Engineer: A tyrosine lies at the heart of this site, on the strands of a DUF3224 domain-containing protein from unclassified Flavobacteriaceae.

The target is: MKRLLLVVALLGITFSTYAQKKEMAQAFDANFEITSAKTIEAGQYECTASGQAGPYGRVYVTFNFTNKLNNTKGLGEFTGFGWSQTPEGITEATLQGITRNEDGKLIGYSYDALTNGKVMQWRGEFDFVAGTIKLKVKEVQ

The starting minibinder is: MDEEERREFLEFMYELRRILEELREGGIPENLGEFGDEIDFGEAIYDFRREAWDSGELPTFEDFREFLEERRRQ

In silico complex, binder last:
Amino acid sequence: MKRLLLVVALLGITFSTYAQKKEMAQAFDANFEITSAKTIEAGQYECTASGQAGPYGRVYVTFNFTNKLNNTKGLGEFTGFGWSQTPEGITEATLQGITRNEDGKLIGYSYDALTNGKVMQWRGEFDFVAGTIKLKVKEVQ
Amino acid sequence: MDEEERREFLEFMYELRRILEELREGGIPENLGEFGDEIDFGEAIYDFRREAWDSGELPTFEDFREFLEERRRQ
Repeated sequence: MKRLLLVVALLGITFSTYAQKKEMAQAFDANFEITSAKTIEAGQYECTASGQAGPYGRVYVTFNFTNKLNNTKGLGEFTGFGWSQTPEGITEATLQGITRNEDGKLIGYSYDALTNGKVMQWRGEFDFVAGTIKLKVKEVQ
Repeated sequence: MDEEERREFLEFMYELRRILEELREGGIPENLGEFGDEIDFGEAIYDFRREAWDSGELPTFEDFREFLEERRRQ
């Protein structure tokens, strides 16, 4: 009886932890406000933003855009760094992506390497008229 | 994703970044020289990343080379 109850309790703990990890691996939305935009030189821009990013809470991100690929087709690239603080601690991300001017917005695709060992991919819409950045994020499986 | 899979993926992503840096300076990456002037690499990389996003699958360099081959035939 007592040994069986201990085993059941341990299994219950592991299932709960597994379910929580799988939930954090799910797709989520991120919605940022652009907080600054700075021209470094022609074709090179820095943009900062912050906002809610699903299970990661409020994220603070810096993008470094380089718009020198093929300007007649609106192609660009970026690197960046983001971080958030949650009850579990601070999570940081290094991101890299490519952009194209489409439908009056800058559309970007990124891969992010997180300090928690996860890799994220996202599609984003950068709207410098509205001052917003909207991402759809998936954990790479 | 185990540590080795993550490292391999990050190495592939850094290789794509290096290709973008070479394109920015007007070059063609040595490991893609066979495609020469036949392909707009910037457009190809963007479209490849969009397709990888749509599928949700982890891309490899071989997948990218196959994508370039298909694009060349068109």

Analyst: All structures and binding effects here are computed, not measured. Mutated residues are the binder's, and their partners are the target's.

Engineer: The first round is p.Arg6Pro+p.Tyr46Val. Arg6 hydrogen-bonds to the Leu114 and Gly117 backbone; Tyr46 lies across Leu75, Ile98 and Tyr109 and bonds to Glu102. What do you anticipate?

Analyst: A predicted decline. The pose shifts, Pro6 holds nothing steadily, and Val46 loses Leu75 and Glu102. Proline may also disturb the first helix.

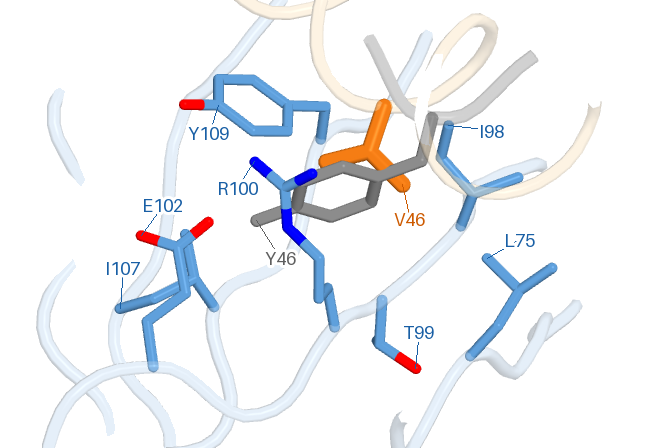
p.Tyr46Val near target Leu75, Ile98 and Tyr109, with the old side chain gray, the new orange and target residues blue. In every panel, a dashed line is a polar contact in that particular model; only those that persist from model to model count as bonds in the text.

Engineer: In p.Glu43Leu+p.Tyr46Asp+p.Trp53Glu, Glu43 pairs with Lys73, Tyr46 covers Ile98, and Trp53 spans Tyr109, Trp122 and Lys138. Tighter or looser?

Analyst: Far looser in the prediction, with no reliable placement. Replacing two broad rings with acids probably sacrifices much of the packing.

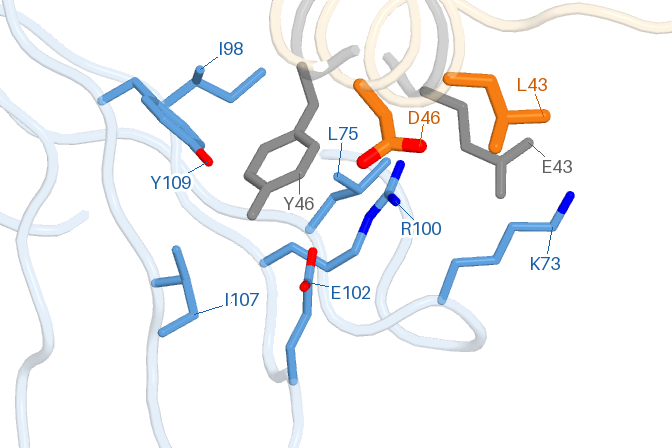
p.Tyr46Asp+p.Glu43Leu overlaid on the earlier pose, near target Lys73, Ile98 and Arg100.

Engineer: Met13 rests on Tyr111, and Ile45 on Ile98. Would p.Met13Tyr+p.Ile45Lys strengthen the grip?

Analyst: No, the modelled grip is much weaker and the pose uncertain. A charge against oily Ile98, or a bulky ring at 13, could be responsible.

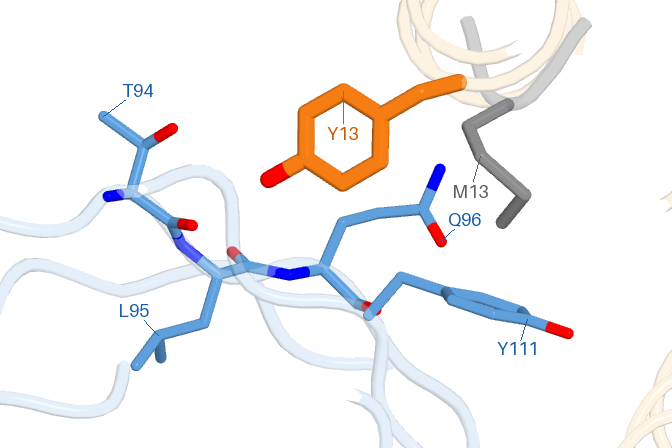
p.Met13Tyr near target Gln96 and Tyr111.

Engineer: Consider p.Leu20His+p.Tyr46Leu+p.Arg50Phe. Leu20 touches Leu69, Tyr46 reaches from Leu75 to Tyr109, and Arg50 pairs with Glu102. Your expectation?

Analyst: A computed decline. His20 bonds to Glu77 and Phe50 meets Ile98, Arg100 and Tyr109, but Leu46 keeps only Leu75 and Ile98, perhaps too little coverage.

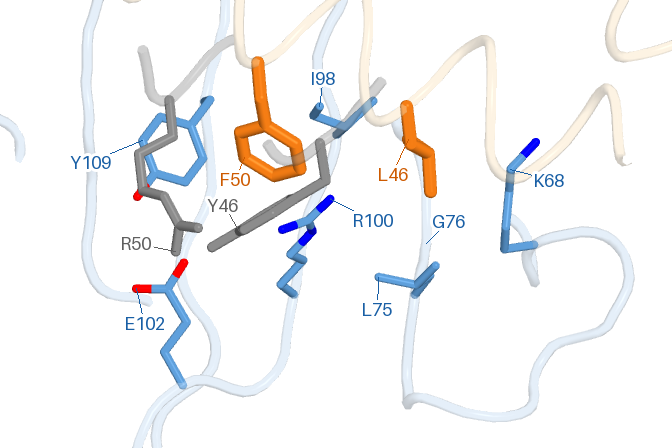
p.Tyr46Leu+p.Arg50Phe near target Leu75, Ile98 and Tyr109.

Engineer: Asp47 forms a salt bridge with Arg100, and Arg50 with Glu102. Is p.Asp47Glu+p.Arg50Trp tighter or looser?

Analyst: Much looser, as predicted, and no pose is trustworthy. Tryptophan may fit poorly among these charges, though the longer acid could contribute.

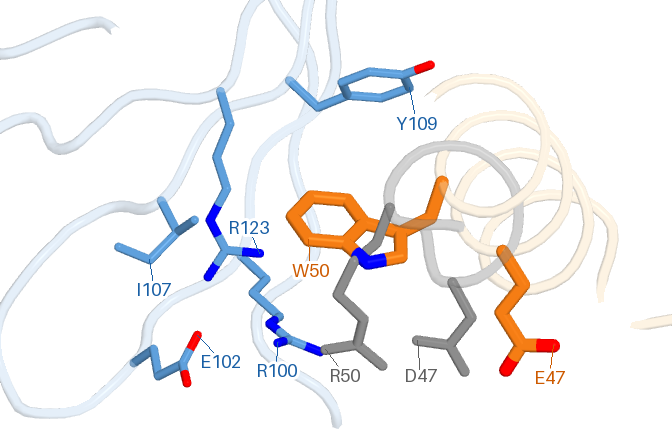
p.Arg50Trp+p.Asp47Glu near target Arg100, Glu102 and Arg123.

Engineer: Does p.Asp40Asn+p.Arg50Glu strengthen binding? Asp40 engages Asn70 and Lys73; Arg50 pairs with Glu102 but sits near positive Arg100.

Analyst: No, predicted binding stays roughly level. Asn40 lets go, while Glu50 hydrogen-bonds to Tyr109. Relieving repulsion may offset the lost salt bridges.

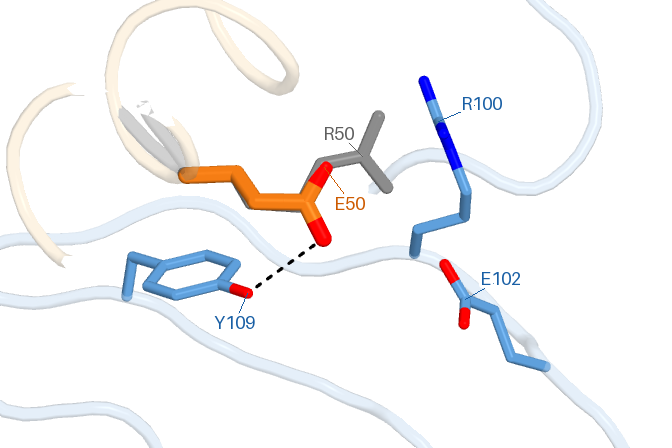
p.Arg50Glu near target Arg100, Glu102 and Tyr109.

Engineer: What follows from p.Arg17Phe+p.Tyr46Phe? Arg17 leans on Gln96, and Tyr46 covers the Ile98 patch while bonding to Glu102.

Analyst: A predicted improvement, making this the incumbent. Phe17 meets Thr79 and Gln96; Phe46 retains most of the patch and adds Ile107. The hydroxyl seems dispensable, but neither mutation can claim the gain alone.

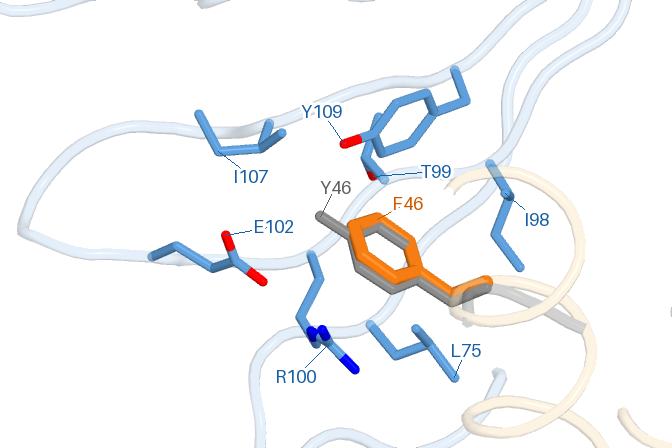
p.Tyr46Phe near target Ile98, Glu102 and Ile107.

Engineer: Leu10 touches Ala113, Met13 touches Tyr111, and Phe17 touches Thr79 and Gln96. Is p.Leu10Phe+p.Met13Ile+p.Phe17Val tighter or looser than the incumbent?

Analyst: Neither; it is expected to bind about as well. Phe10 adds Val119, Ile13 keeps Tyr111, and Val17 loses Thr79. These nonpolar exchanges may balance, and the incumbent stays.

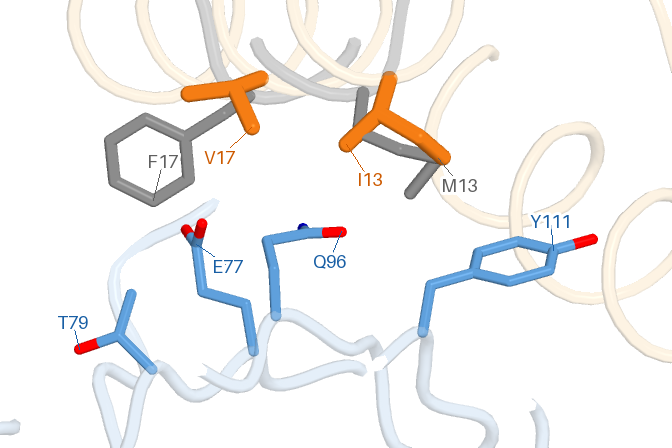
p.Phe17Val+p.Met13Ile near target Thr79, Gln96 and Tyr111.

Engineer: Arg6 bonds to the backbone at Leu114 and Gly117, and Arg24 pairs with Glu77. Would p.Arg6His+p.Arg24Thr firm the hold?

Analyst: No, the computed hold weakens. His6 has no lasting partner and Thr24 meets only Lys68. Both probably lack arginine's reach.

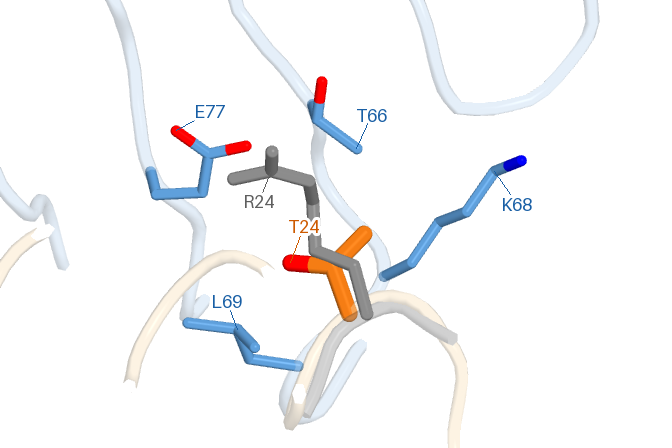
p.Arg24Thr near target Lys68 and Glu77, with the old binder overlaid on the new pose.

Engineer: Take p.Leu23Ile+p.Glu43Phe+p.Leu58Lys. Leu23 grazes Leu69, Glu43 now pairs with Arg100, and Leu58 rests on Val140. What would you expect?

Analyst: A steep predicted decline, without a dependable pose. Putting a ring among positive residues and a charge against valine may both cost.

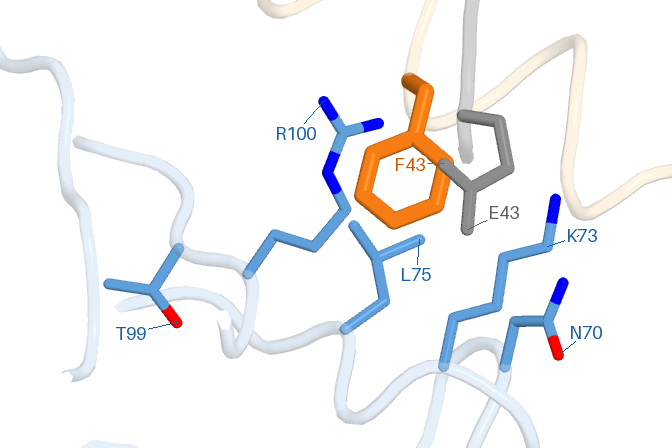
p.Glu43Phe overlaid on the earlier pose, near target Lys73 and Arg100.

Engineer: Tyr14 has no steady partner, while Arg50 engages Glu102 and Tyr109. Which way does p.Tyr14His+p.Arg50Asn move binding?

Analyst: Toward much looser, in the model. His14 stays unengaged and Asn50 still bonds to Tyr109, but the pose shifts and binder Ile45 leaves Ile98. Since glutamate was tolerated at 50, losing the Glu102 bridge hardly explains this.

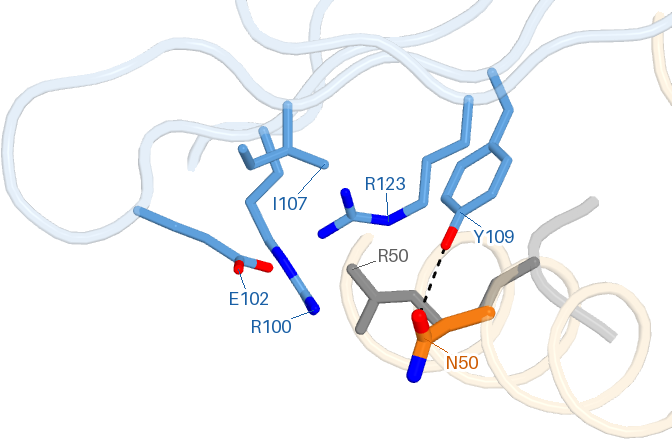
p.Arg50Asn near target Glu102 and Tyr109.

Engineer: Would p.Met13Arg+p.Ala52Tyr strengthen the grip? Met13 lies on Tyr111, and Ala52 brushes Tyr111 and Gln121.

Analyst: Yes, greatly, by prediction, and it becomes the incumbent. Arg13 packs against Gln96 and Tyr111 and hydrogen-bonds to Thr94's side chain and the Thr94 and Tyr111 backbone. Tyr52 remains marginal, so arginine's combination of packing and bonding is the likelier cause, though it is not isolated.

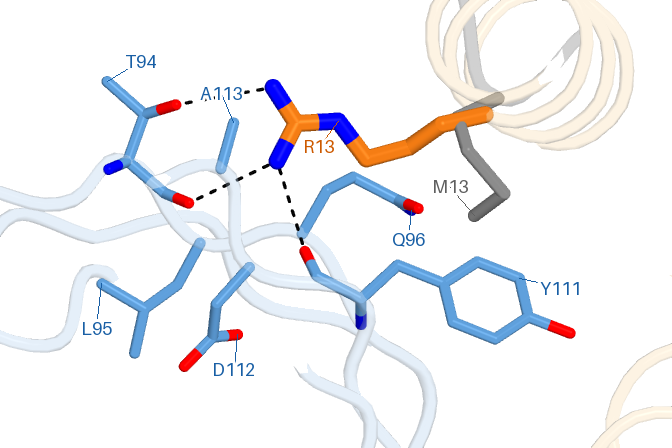
p.Met13Arg near target Thr94, Gln96 and Tyr111.

Engineer: Arg49 bonds to the Gln96 and Tyr109 backbone, and Arg50 pairs with Glu102. What do you anticipate from p.Arg49Tyr+p.Arg50Ala?

Analyst: A modelled decline. Tyr49 bonds to Gln96's side chain and packs along Tyr109 to Tyr111, while Ala50 merely touches Tyr109. Binder Phe12 loses Tyr111, so the new ring may disturb neighboring packing.

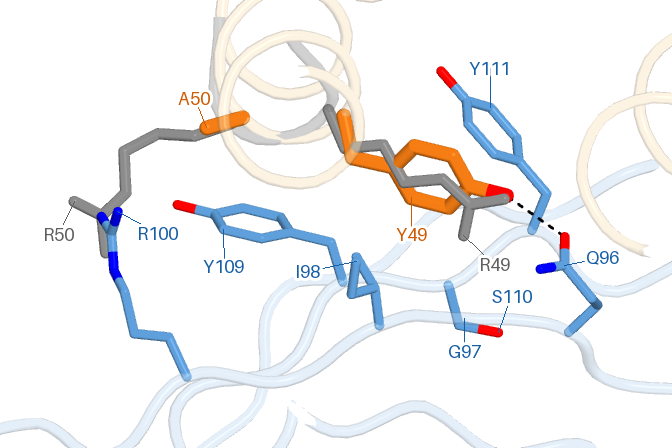
p.Arg49Tyr+p.Arg50Ala near target Gln96, Tyr109 and Tyr111.

Engineer: In p.Arg49Ala+p.Tyr52Ser+p.Trp53Phe, Arg49 has those backbone bonds, Tyr52 skims Tyr111 and Gln121, and Trp53 spans Tyr109 to Lys138. Tighter or looser?

Analyst: Tighter, the prediction says, giving a new incumbent. Ala49 touches only Tyr109, Ser52 skims Gln121, and Phe53 keeps tryptophan's packing partners. Binder Met1 and Glu57 gain hydrogen bonds to Gln141 and Gln121. Smaller side chains may let the helix settle better, but the credit cannot be divided.

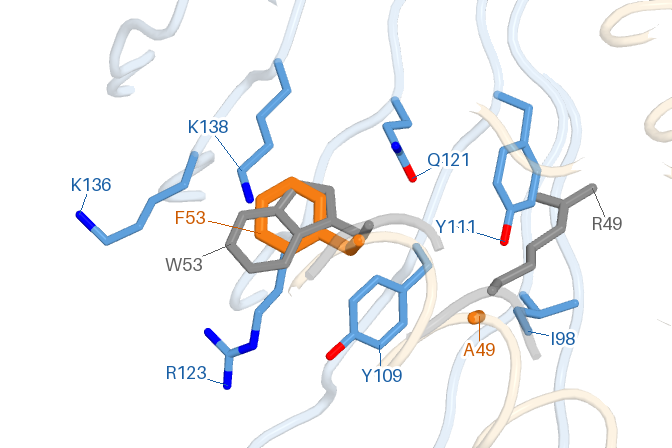
p.Trp53Phe+p.Arg49Ala near target Tyr109, Gln121 and Lys138.

Engineer: Arg13 bonds to Thr94 and Tyr111, Leu20 meets Leu69, Glu77 and Ile98, and Asp54 grazes Lys138. Does p.Arg13Phe+p.Leu20Asn+p.Asp54Gln improve the hold?

Analyst: No, the predicted hold weakens sharply. Phe13 still packs but cannot make arginine's hydrogen bonds, Asn20 scarcely reaches the target, and Gln54 stays peripheral. The first two changes probably matter most.

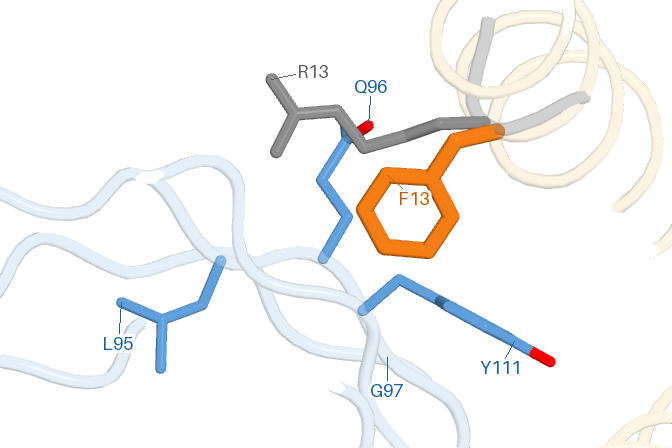
p.Arg13Phe near target Gln96 and Tyr111, with the old binder overlaid on the new pose.

Engineer: Phe12 rests on Tyr111, and Leu58 on Val119 and Val140. What outcome would p.Phe12Tyr+p.Leu58Lys bring?

Analyst: A large computed decline, with the placement in doubt. Both variants carrying Lys58 behave this way, suggesting that the valines want a nonpolar partner, although it never appears alone.

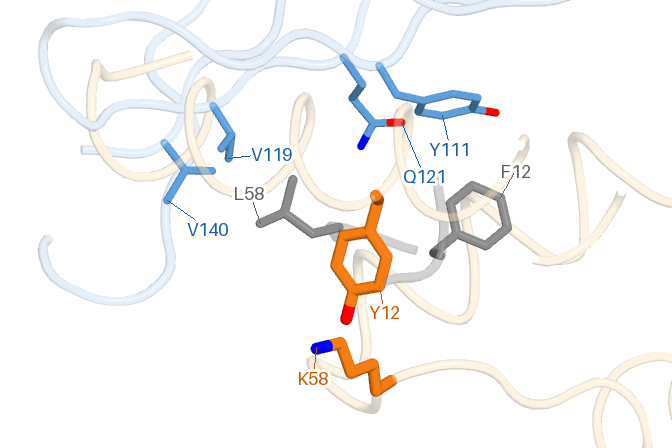
p.Leu58Lys+p.Phe12Tyr overlaid on the earlier pose, near target Tyr111, Val119 and Val140.

Engineer: Glu43 now only brushes Arg100, Arg50 pairs with Glu102, and Glu57's backbone bonds to Gln121. Is p.Glu43Gly+p.Arg50Asp+p.Glu57Phe tighter or looser?

Analyst: Neither; modelled binding is about equal, so the incumbent stands. Gly43 stays marginal, Asp50 bonds to Tyr109, and Phe57 keeps the backbone bond, which needs no particular side chain. An acid at 50 again seems acceptable.

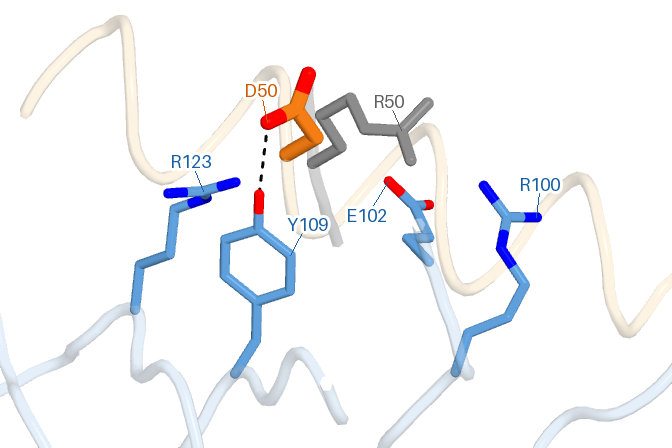
p.Arg50Asp near target Arg100, Glu102 and Tyr109.

Engineer: Would p.Phe17His+p.Ile45Glu+p.Phe46Leu strengthen binding? Phe17 touches Gln96, Ile45 touches Ile98, and Phe46 stretches from Leu75 to Tyr109.

Analyst: No, predicted binding falls heavily and the pose moves. His17 hardly meets Gln96, Glu45 disengages, and Leu46 keeps only Leu75 and Ile98. The nonpolar cover over Ile98 probably becomes too thin.

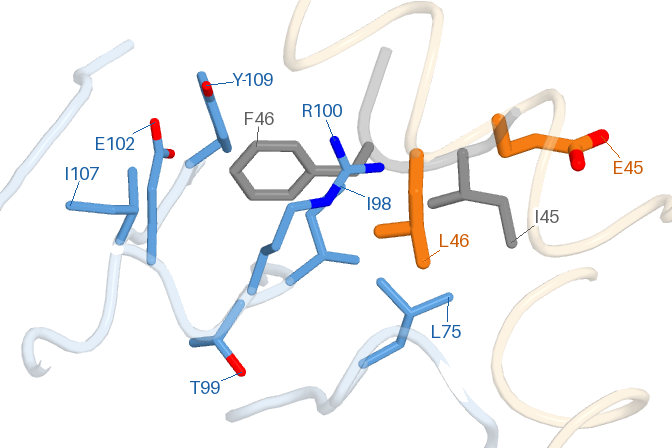
p.Phe46Leu+p.Ile45Glu near target Leu75, Ile98 and Tyr109.

Engineer: Which design comes out best overall?

Analyst: The round fourteen incumbent, predicted to bind far better than the start, with a confidently modelled interface. It carries p.Met13Arg+p.Arg17Phe+p.Tyr46Phe+p.Arg49Ala+p.Ala52Ser+p.Trp53Phe.

Its sequence is: MDEEERREFLEFRYELFRILEELREGGIPENLGEFGDEIDFGEAIFDFARESFDSGELPTFEDFREFLEERRRQ

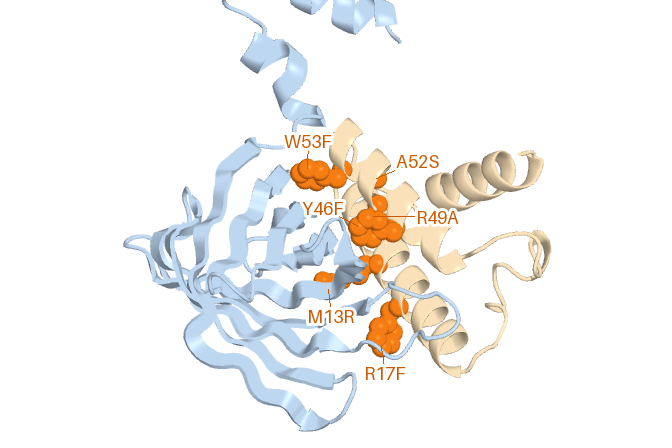
The final complex, with the target pale blue, the binder pale orange and side chains differing from the start as orange spheres.

Engineer: What does this target want from a binder?

Analyst: The predictions favor aromatic rings at binder positions 46 and 53, flanking target Tyr109, with room for a small residue at 49. They favor arginine at 13 for Thr94 and Tyr111, and keeping Arg6 for the Gly117 backbone and Arg24 for Glu77. Nonpolar side chains suit 20 and 45 near Ile98, and 58 against the valines. Position 50 accepts arginine or an acid.

They disfavor charges at 45 or 58, rings at 13 or 50, and anything smaller than a ring at 46. Since every round combines mutations, each preference remains an inference.